Target: nicotinamide-nucleotide amidohydrolase PncC from Microbulbifer (the sequence may be one domain of it): MVDHGEITMLAQKLGEELGKRHWFATSAESCTGGAIAAAITTISGASNWFDGSIVSYADRIKHSVLGVDVKDLKQFGAVSEPVARQMACGVLAMMDANLSVAVSGIAGPNGGTEEKPVGTVWIAWAHAEGQEPVQIDARCFHFQGDRATVQAQAVVEAIKGMLAILDDHPV
Starting design, a nanobody, numbered like the target sequentially along its chain: QVQLQESGGGLVQAGGSLRLSCAASGSISSFNRVGWYRQAPGKQRELVAVIIYSRISYADSVKGRFTISRDNAKNTVYLQMDSLRPEDTAVYYCNARTFGPGGEEYWGQGTQVTVSS

Structure prediction before any mutation:
Amino acid sequence: MVDHGEITMLAQKLGEELGKRHWFATSAESCTGGAIAAAITTISGASNWFDGSIVSYADRIKHSVLGVDVKDLKQFGAVSEPVARQMACGVLAMMDANLSVAVSGIAGPNGGTEEKPVGTVWIAWAHAEGQEPVQIDARCFHFQGDRATVQAQAVVEAIKGMLAILDDHPV
Amino acid sequence: QVQLQESGGGLVQAGGSLRLSCAASGSISSFNRVGWYRQAPGKQRELVAVIIYSRISYADSVKGRFTISRDNAKNTVYLQMDSLRPEDTAVYYCNARTFGPGGEEYWGQGTQVTVSS
């Protein structure tokens, strides 16, 4: 079970590292339902490094708001590497941020398949500075536990991945 | 209604360069997303490069070799293709989209690029 104190500590560290770099972060959330944004906005002063997020729960919103290709949604499903990468790139561009995270997964208790069981979560991170092309990475996670536990683990890994990217960009 | 017309395709030797152009009949600056896709024989169409708002993203297979750009005054999107390889052989399509309710998507008819070894 993920400790809410851990999420708060990670979000606080995220804000410190973003502030040092004058970077803004954003998120595109499906299965986490806004929990990443919620964690961020518990931190006093978050408006100095966070403007907003998109909860793209339905495929239609992934397409119409974040620019995810309908063919990829049909071919690979919403819980897939191509869709997560497009969500991360789309929200980064929409929010004019330096760093983004996208989460699309199956938190349960229903919705899993043999190929993508409950707990399957794709997380993608995108970053760009200035006029540079967007850099995108993605990972598939297989979290254990009930719906709330899967969602909380996804929030933790999303923030940890953002911190790892910041570690690669020293002030 | 916008029409997209690709040009600049052709036959080139491996290691060579081509510049594709996509001319739009309307204002290209009104689109949230413009980009290039390609489809090789027997393969699925794949994204090559895209401009979303002010951000650029490339497929991993073309990073460092291809450059997308646009000229809003000429309503044209470009794809500069350098260090071409035989696996870049495909029909290249220009695509433009607006987002939101009633969003529109337009495709060009495609231009053939053939890279000989």

Everything said here about structure and binding comes from computational prediction, not from measurement.

## Variant 1: Y53W/R97Y

The first variant pairs Y53W in CDR2 with R97Y in CDR3. It ranks far worse than the starting design, which stays the running best. Tyr53 had packed on the target's Ala93 and Met94. Arg97 had formed a salt bridge with Asp69 and hydrogen bonds to His63 and the backbone of Gly67. The variant has no reliable predicted placement, so its new contacts can't be read. Tyrosine has no positive charge to offer Asp69, which may contribute, but the pair doesn't show which substitution does the harm.

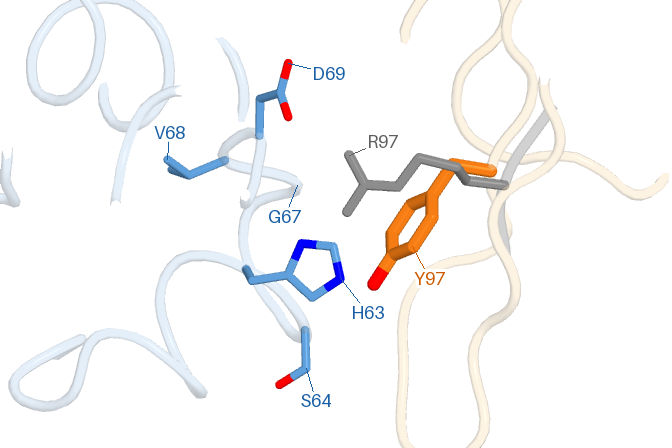
Close-up of R97Y, with the old side chain gray, the new one orange and the target's His63, Ser64, Gly67, Val68 and Asp69 blue. Only one of the repeated predictions is pictured each time, with dashes for its possible hydrogen bonds; some don't hold up in repeat predictions, and the text doesn't count them.

## Variant 2: Y53M/I56R

Two CDR2 substitutions come next, Y53M and I56R. The result is a far poorer predicted binder, and the starting design is kept. Tyr53 is again the residue resting on Ala93 and Met94, while Ile56 pairs backbone to backbone with the target's Val134. Neither new side chain settles into a trustworthy position. Arginine brings charge and bulk next to that backbone pairing, a possible source of trouble, though the effects of the two substitutions can't be separated.

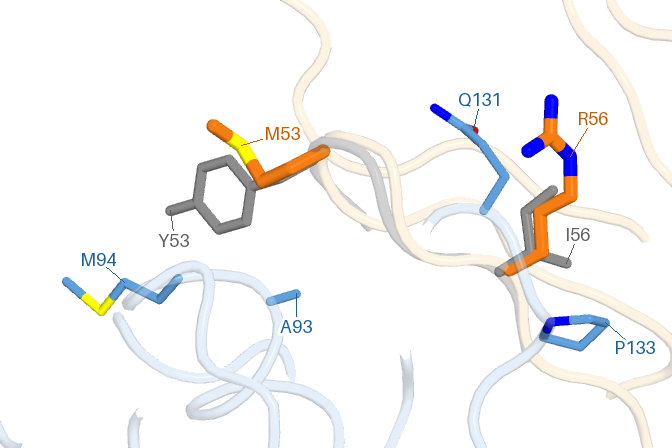
Y53M and I56R laid onto the earlier design's pose, near the target's Ala93, Met94, Gln131 and Pro133.

## Variant 3: I52Y

This variant makes one substitution, I52Y, in CDR2. It is far inferior by the score and isn't carried forward. Ile52 packs on the target's Ala93, and the model gives no dependable position for the tyrosine that replaces it. Tyrosine is larger than isoleucine and carries a polar hydroxyl, so the likeliest difficulty is fitting it into the same space.

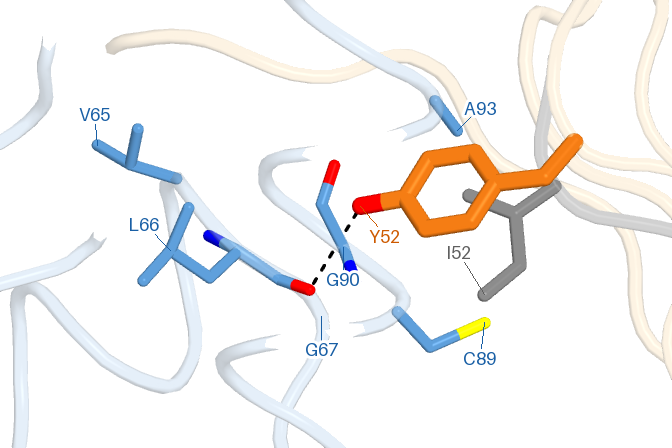
Close-up of I52Y with the target's Val65, Leu66, Gly67, Cys89, Gly90 and Ala93.

## Variant 4: Y53N/Y58L

Here Y53N is combined with Y58L, both in CDR2. The variant ranks far worse, leaving the starting design in place. The original tyrosines pack on different parts of the target: Tyr53 on Ala93 and Met94, Tyr58 on Pro133. The prediction is too uncertain to show what replaces those contacts. Asparagine is smaller and more polar than tyrosine, a plausible handicap beside alanine and methionine, but Y58L could share the blame.

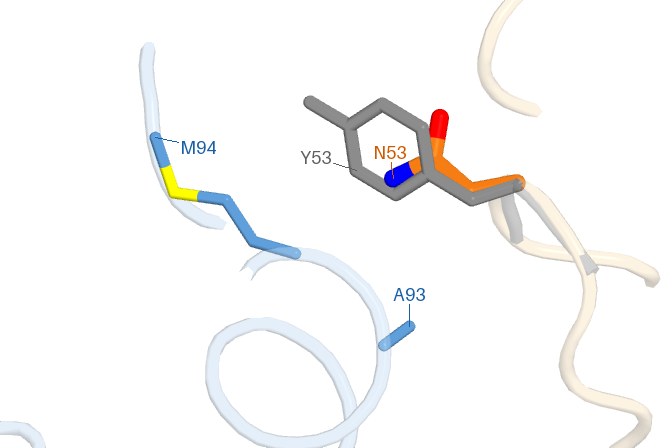
Y53N laid onto the earlier design's pose, near the target's Ala93 and Met94.

## Variant 5: F99L

The substitution is F99L, in CDR3. It is far superior by the score and becomes the running best. Phe99 packed on the target's Ser64, Leu66 and Gly67; Leu99 keeps only the packing on Gly67. Elsewhere, Arg55 gains packing on Ala128, while Arg97 loses its salt bridge with Asp69. On paper this is hardly a richer interface, so the contacts don't account for the size of the gain. A smaller side chain may simply sit more easily here.

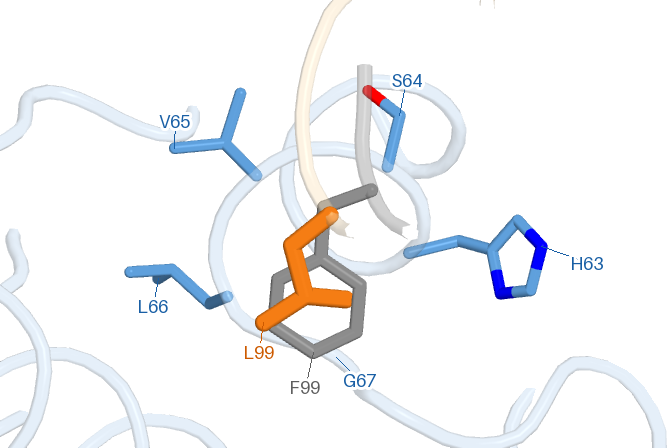
Close-up of F99L with the target's His63, Ser64, Val65, Leu66 and Gly67.

## Variant 6: L99F/G100F

Now L99F restores the original phenylalanine, and G100F changes its neighbor. This variant ranks far worse than the running best, which keeps Leu99 and Gly100. Leu99 packs on the target's Gly67, and Gly100 pairs backbone to backbone with Ser64. The altered loop has no confident placement. L99F alone would return the starting design, already known to rank far lower, so the result can't be pinned on G100F, even if a bulky ring in place of glycine looks risky.

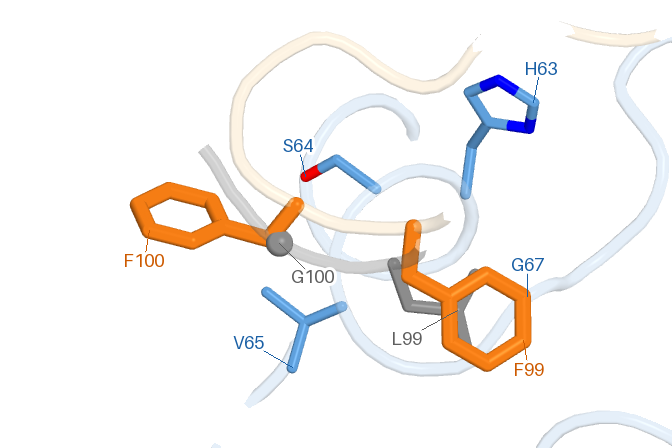
Close-up of L99F and G100F with the target's His63, Ser64, Val65 and Gly67.

## Variant 7: I52Y

I52Y returns, this time alongside Leu99. Again it is a far poorer predicted binder, and Ile52 stays. The position of the new residue is readable now, and it looks busy: Tyr52 packs on the target's Cys89, Gly90 and Ala93 and hydrogen-bonds to the backbone of Gly67, where Ile52 packed on Ala93 alone. The binder's Gln44 also gains a hydrogen bond to Lys71. These added contacts don't explain the drop; the cost of accommodating a larger residue is one possibility.

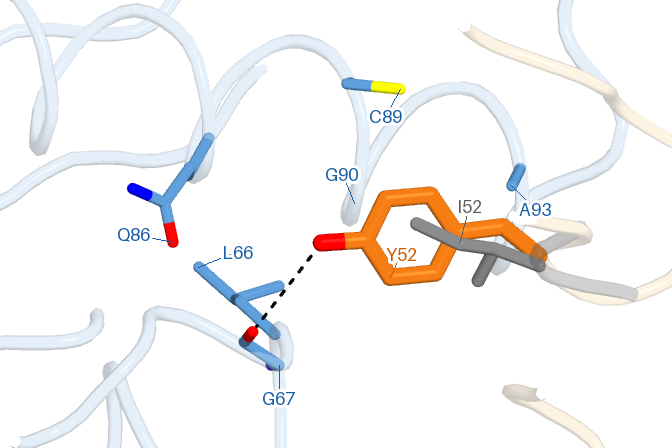
Close-up of I52Y with the target's Leu66, Gly67, Gln86, Cys89, Gly90 and Ala93.

## Variant 8: I52R/Y53F

I52R and Y53F alter neighboring CDR2 residues. The pair ranks far worse, and the running best is unchanged. Ile52 and Tyr53 both pack on the target's Ala93, with Tyr53 also reaching Met94. No usable pose emerges for the replacements. Phenylalanine keeps the aromatic ring, whereas arginine puts a charge where a nonpolar side chain had met alanine. That makes I52R the more obvious mismatch, but nothing here tests it alone.

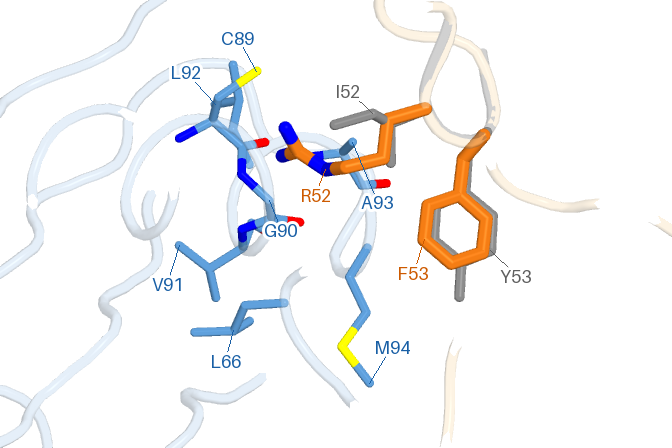
I52R and Y53F laid onto the earlier design's pose, near the target's Leu66, Cys89, Gly90, Val91, Leu92, Ala93 and Met94.

## Variant 9: Y53R

Y53R is tried by itself. By the score it is far inferior, so Tyr53 remains. With no partner substitution, the loss belongs to this position: the tyrosine packing on the target's Ala93 and Met94 matters to the prediction. Where the arginine would go is unclear. A likely reason for the loss is that a charged, nonaromatic chain is a poor substitute beside these two nonpolar residues.

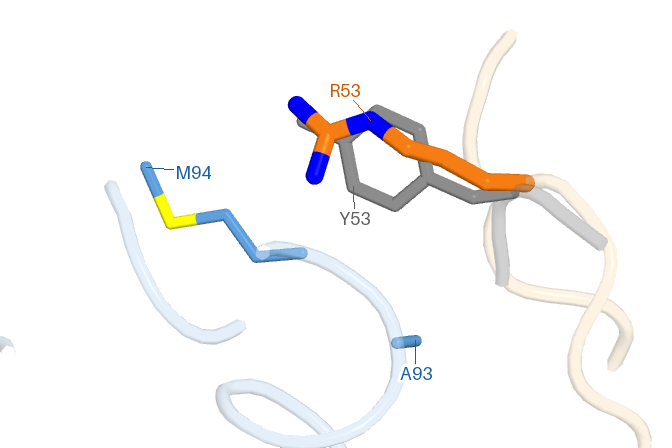
Y53R laid onto the earlier design's pose, near the target's Ala93 and Met94.

## Variant 10: S54Y

The next substitution is S54Y, also in CDR2. The variant ranks far worse and is set aside. Ser54 makes only slight contact with the target's Asp96, so little direct binding was at stake. Even so, the model can no longer place the interface with confidence. Tyrosine is much larger than serine, and crowding at this edge of the loop is the simplest explanation.

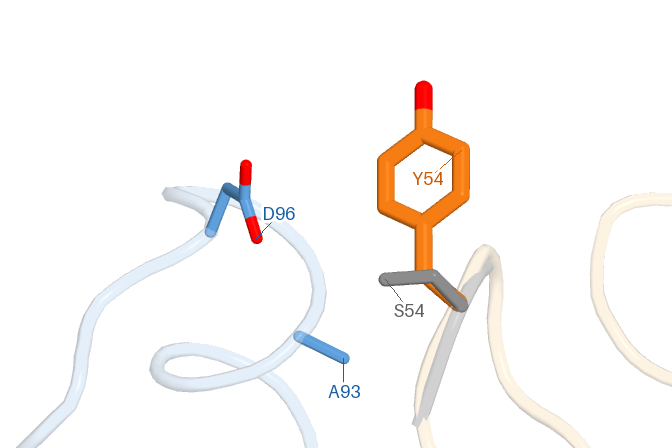
S54Y laid onto the earlier design's pose, near the target's Ala93 and Asp96.

## Variant 11: Y53H

Position 53 changes alone once more, with Y53H. The outcome is a far poorer predicted binder, and tyrosine is retained. Histidine is aromatic too, but its ring is smaller and more polar, which probably suits the target's Ala93 and Met94 less well. Its own contacts can't be judged, because the predicted pose isn't reliable.

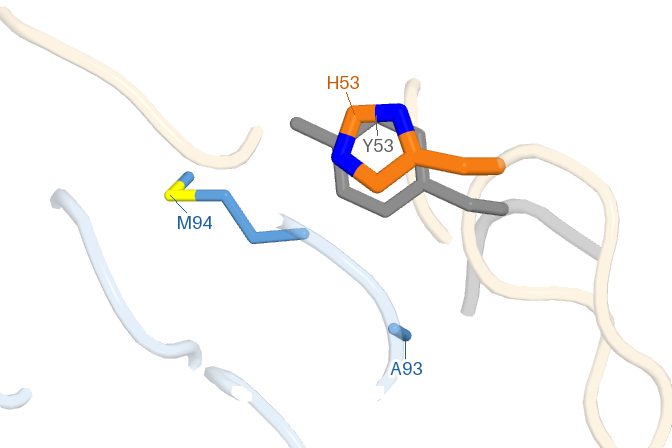
Close-up of Y53H with the target's Ala93 and Met94.

## Variant 12: S57R/L99I

S57R in CDR2 is joined by L99I in CDR3. Together they rank far worse, and neither is kept. Ser57 lightly touches the target's Cys89, Val134 and Ile136; Leu99 packs on Gly67. The prediction leaves both new side chains unresolved. Arginine's charge seems ill matched to the largely nonpolar patch near position 57, while L99I is a subtler change of shape. Their separate effects remain unknown.

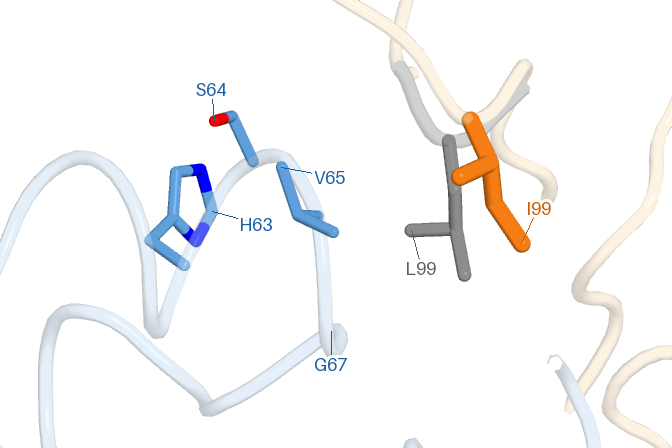
L99I laid onto the earlier design's pose, near the target's His63, Ser64, Val65 and Gly67.

## Variant 13: Y58I/L99Y

This variant combines Y58I with L99Y. It is inferior by the score, though not drastically, and the running best stands. The contacts survive well: Ile58 still packs on the target's Pro133, Tyr99 packs on Leu66 as well as Gly67, and the binder's Ile56 gains packing on Pro133. Nothing in that picture explains the decline, and the pair doesn't reveal which substitution causes it.

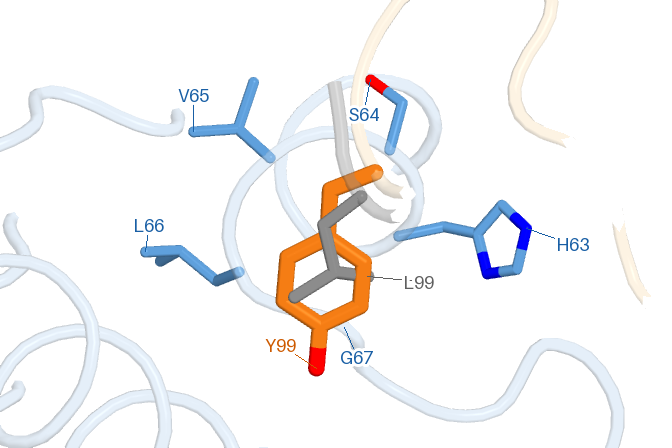
Close-up of L99Y with the target's His63, Ser64, Val65, Leu66 and Gly67.

## Variant 14: R55I/S57N

R55I and S57N are both CDR2 substitutions. The variant ranks far worse, so Arg55 and Ser57 stay. Arg55 does a great deal: it forms a salt bridge with the target's Asp96, hydrogen-bonds to the backbones of Ala97 and Gly130, and packs on Ala93, Ala128 and Val134. Ser57 only grazes its neighbors. Isoleucine can't supply the charge or the hydrogen bonds, a probable part of the loss, although S57N may add to it and the new pose is uncertain.

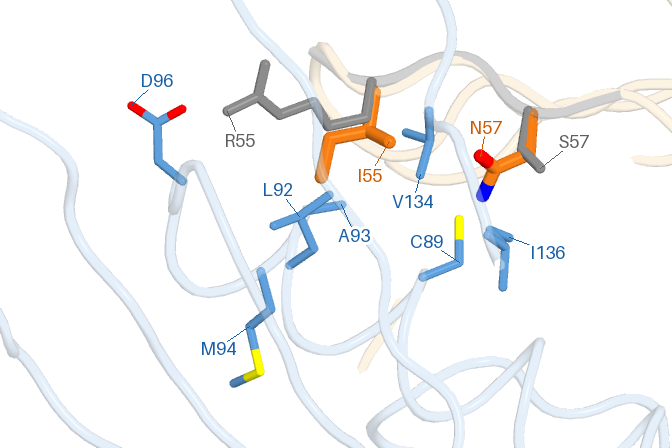
R55I and S57N laid onto the earlier design's pose, near the target's Cys89, Leu92, Ala93, Met94, Asp96, Val134 and Ile136.

## Variant 15: R55Y/I56V

R55Y now comes with I56V. The pair is a far poorer predicted binder and goes no further. Tyrosine could still hydrogen-bond, but it lacks the positive charge that Arg55 presents to the target's Asp96. I56V is a milder change, at a residue whose listed contact is a backbone pairing with Val134. Losing the charge is therefore the likelier problem, but the substitutions aren't tested apart and the pose can't be trusted.

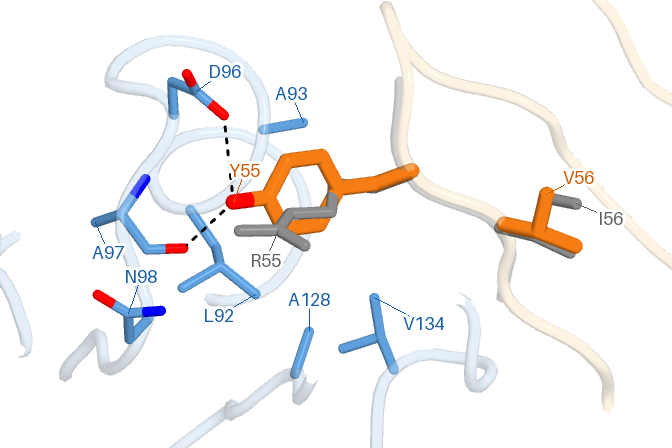
Close-up of R55Y and I56V with the target's Leu92, Ala93, Asp96, Ala97, Asn98, Ala128 and Val134.

## Variant 16: S57L/P101L

S57L is paired with P101L in CDR3. This variant ranks better and becomes the running best. Leu57 packs on the target's Cys89, Val134 and Ile136, which Ser57 merely brushed. Leu101 comes only marginally near Arg60, Ile61 and Ser64, where Pro101 had no lasting contact. The binder's Asp60 loses a salt bridge with the target's Arg85. A nonpolar side chain meeting a mostly nonpolar patch is a sensible reason for the gain, but P101L might also contribute.

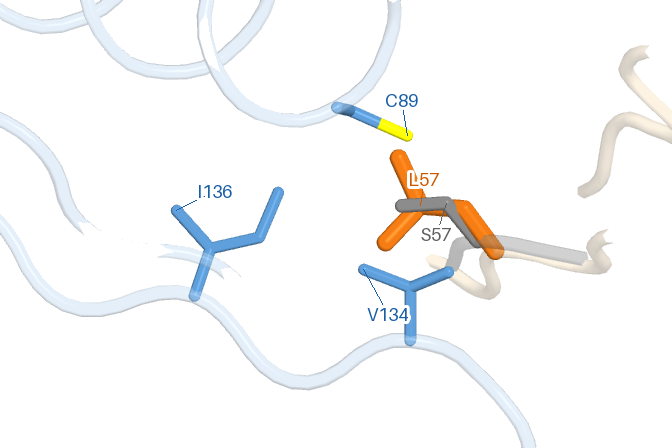
Close-up of S57L with the target's Cys89, Val134 and Ile136.

## Variant 17: R33M/G102E

R33M in CDR1 is combined with G102E in CDR3. The variant is superior by the score and is carried forward as the running best. Arg33 formed a salt bridge with the target's Asp69 in the starting design, but in the latest running best it barely reached Gly67. Met33 packs on Gly67. Glu102, like Gly102, has no lasting target contact. Meanwhile the binder's Gln44 packs on Gln75, and Asp60 regains its salt bridge with Arg85. Uncharged methionine may suit Gly67 better than an arginine without its former partner, but the pair isn't separated.

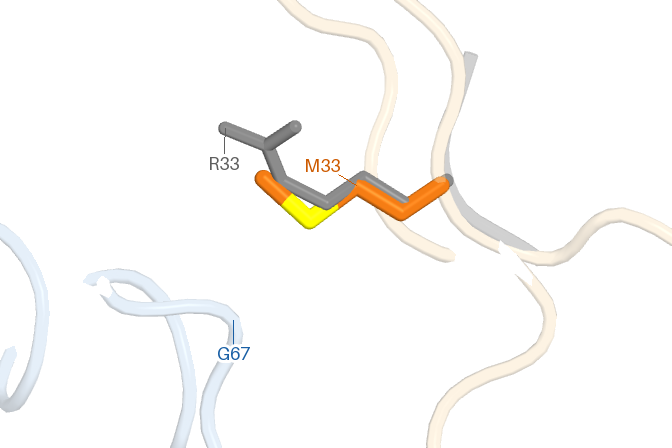
Close-up of R33M with the target's Gly67.

## Variant 18: R55W

R55W tests position 55 alone. It ranks worse than the running best, and Arg55 is kept. Trp55 preserves the packing on the target's Ala93, Ala128 and Val134 and hydrogen-bonds to Asp96. It loses the salt bridge with Asp96 and the hydrogen bonds to the backbones of Ala97 and Gly130. Tryptophan has bulk but no positive charge, which fits the decline.

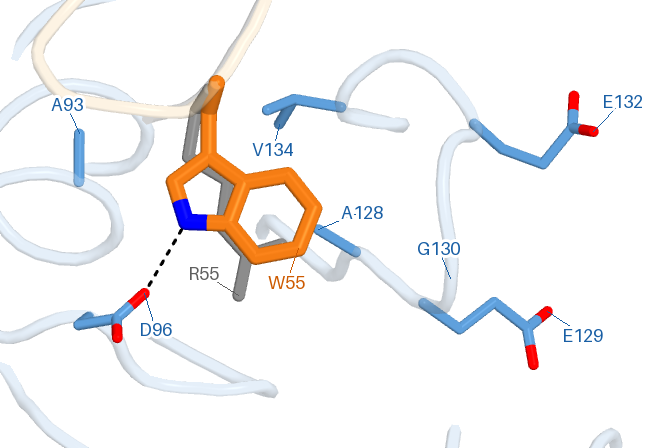
Close-up of R55W with the target's Ala93, Asp96, Ala128, Glu129, Gly130, Glu132 and Val134.

## The final design

The overall best is the R33M/G102E variant, which also carries F99L, S57L and P101L. It ranks far better than the starting design, and its predicted interface is confident.

Final design: QVQLQESGGGLVQAGGSLRLSCAASGSISSFNMVGWYRQAPGKQRELVAVIIYSRILYADSVKGRFTISRDNAKNTVYLQMDSLRPEDTAVYYCNARTLGLEGEEYWGQGTQVTVSS

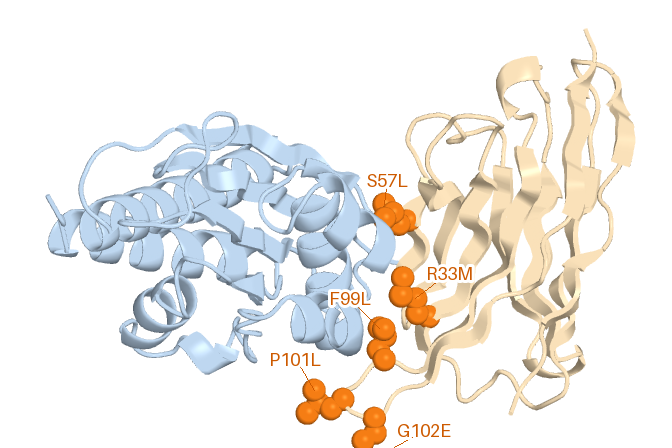
The whole final complex, with the target pale blue, the binder pale orange and the side chains that differ from the start shown as orange spheres.

## What this target wants from a binder

The predictions favor a CDR2 that sets nonpolar and aromatic side chains around one well-placed positive charge. Tyr53 belongs against the target's Ala93 and Met94: arginine and histidine each fail there alone, and other replacements fail in pairs. Ile52 suits Ala93, and tyrosine ranks far worse there even when it gains contacts. Position 55 calls for arginine, which reaches Asp96 and nearby backbone; tryptophan keeps the packing but still ranks worse. At position 57, leucine suits the patch of Cys89 and Ile136, with the caveat that it arrived alongside P101L. Position 54 is best kept small, since tyrosine fails there.

In CDR3, leucine at 99 is clearly favored over phenylalanine, while isoleucine and tyrosine fared worse only in combinations. Gly100 pairs through its backbone with Ser64, as Ile56 does with Val134; substitutions at both were tested only in pairs. Met33 against Gly67 looks useful, though it came with G102E. Around the edge, the binder's Arg45 and Asp60 form salt bridges with Asp69 and Arg85, contacts worth preserving although neither residue was varied.

What to avoid is charge against the Ala93 and Met94 surface, extra bulk at tight points in CDR2, and any trade of Arg55's charge for packing alone. A longer list of contacts is no guarantee of a better predicted binder.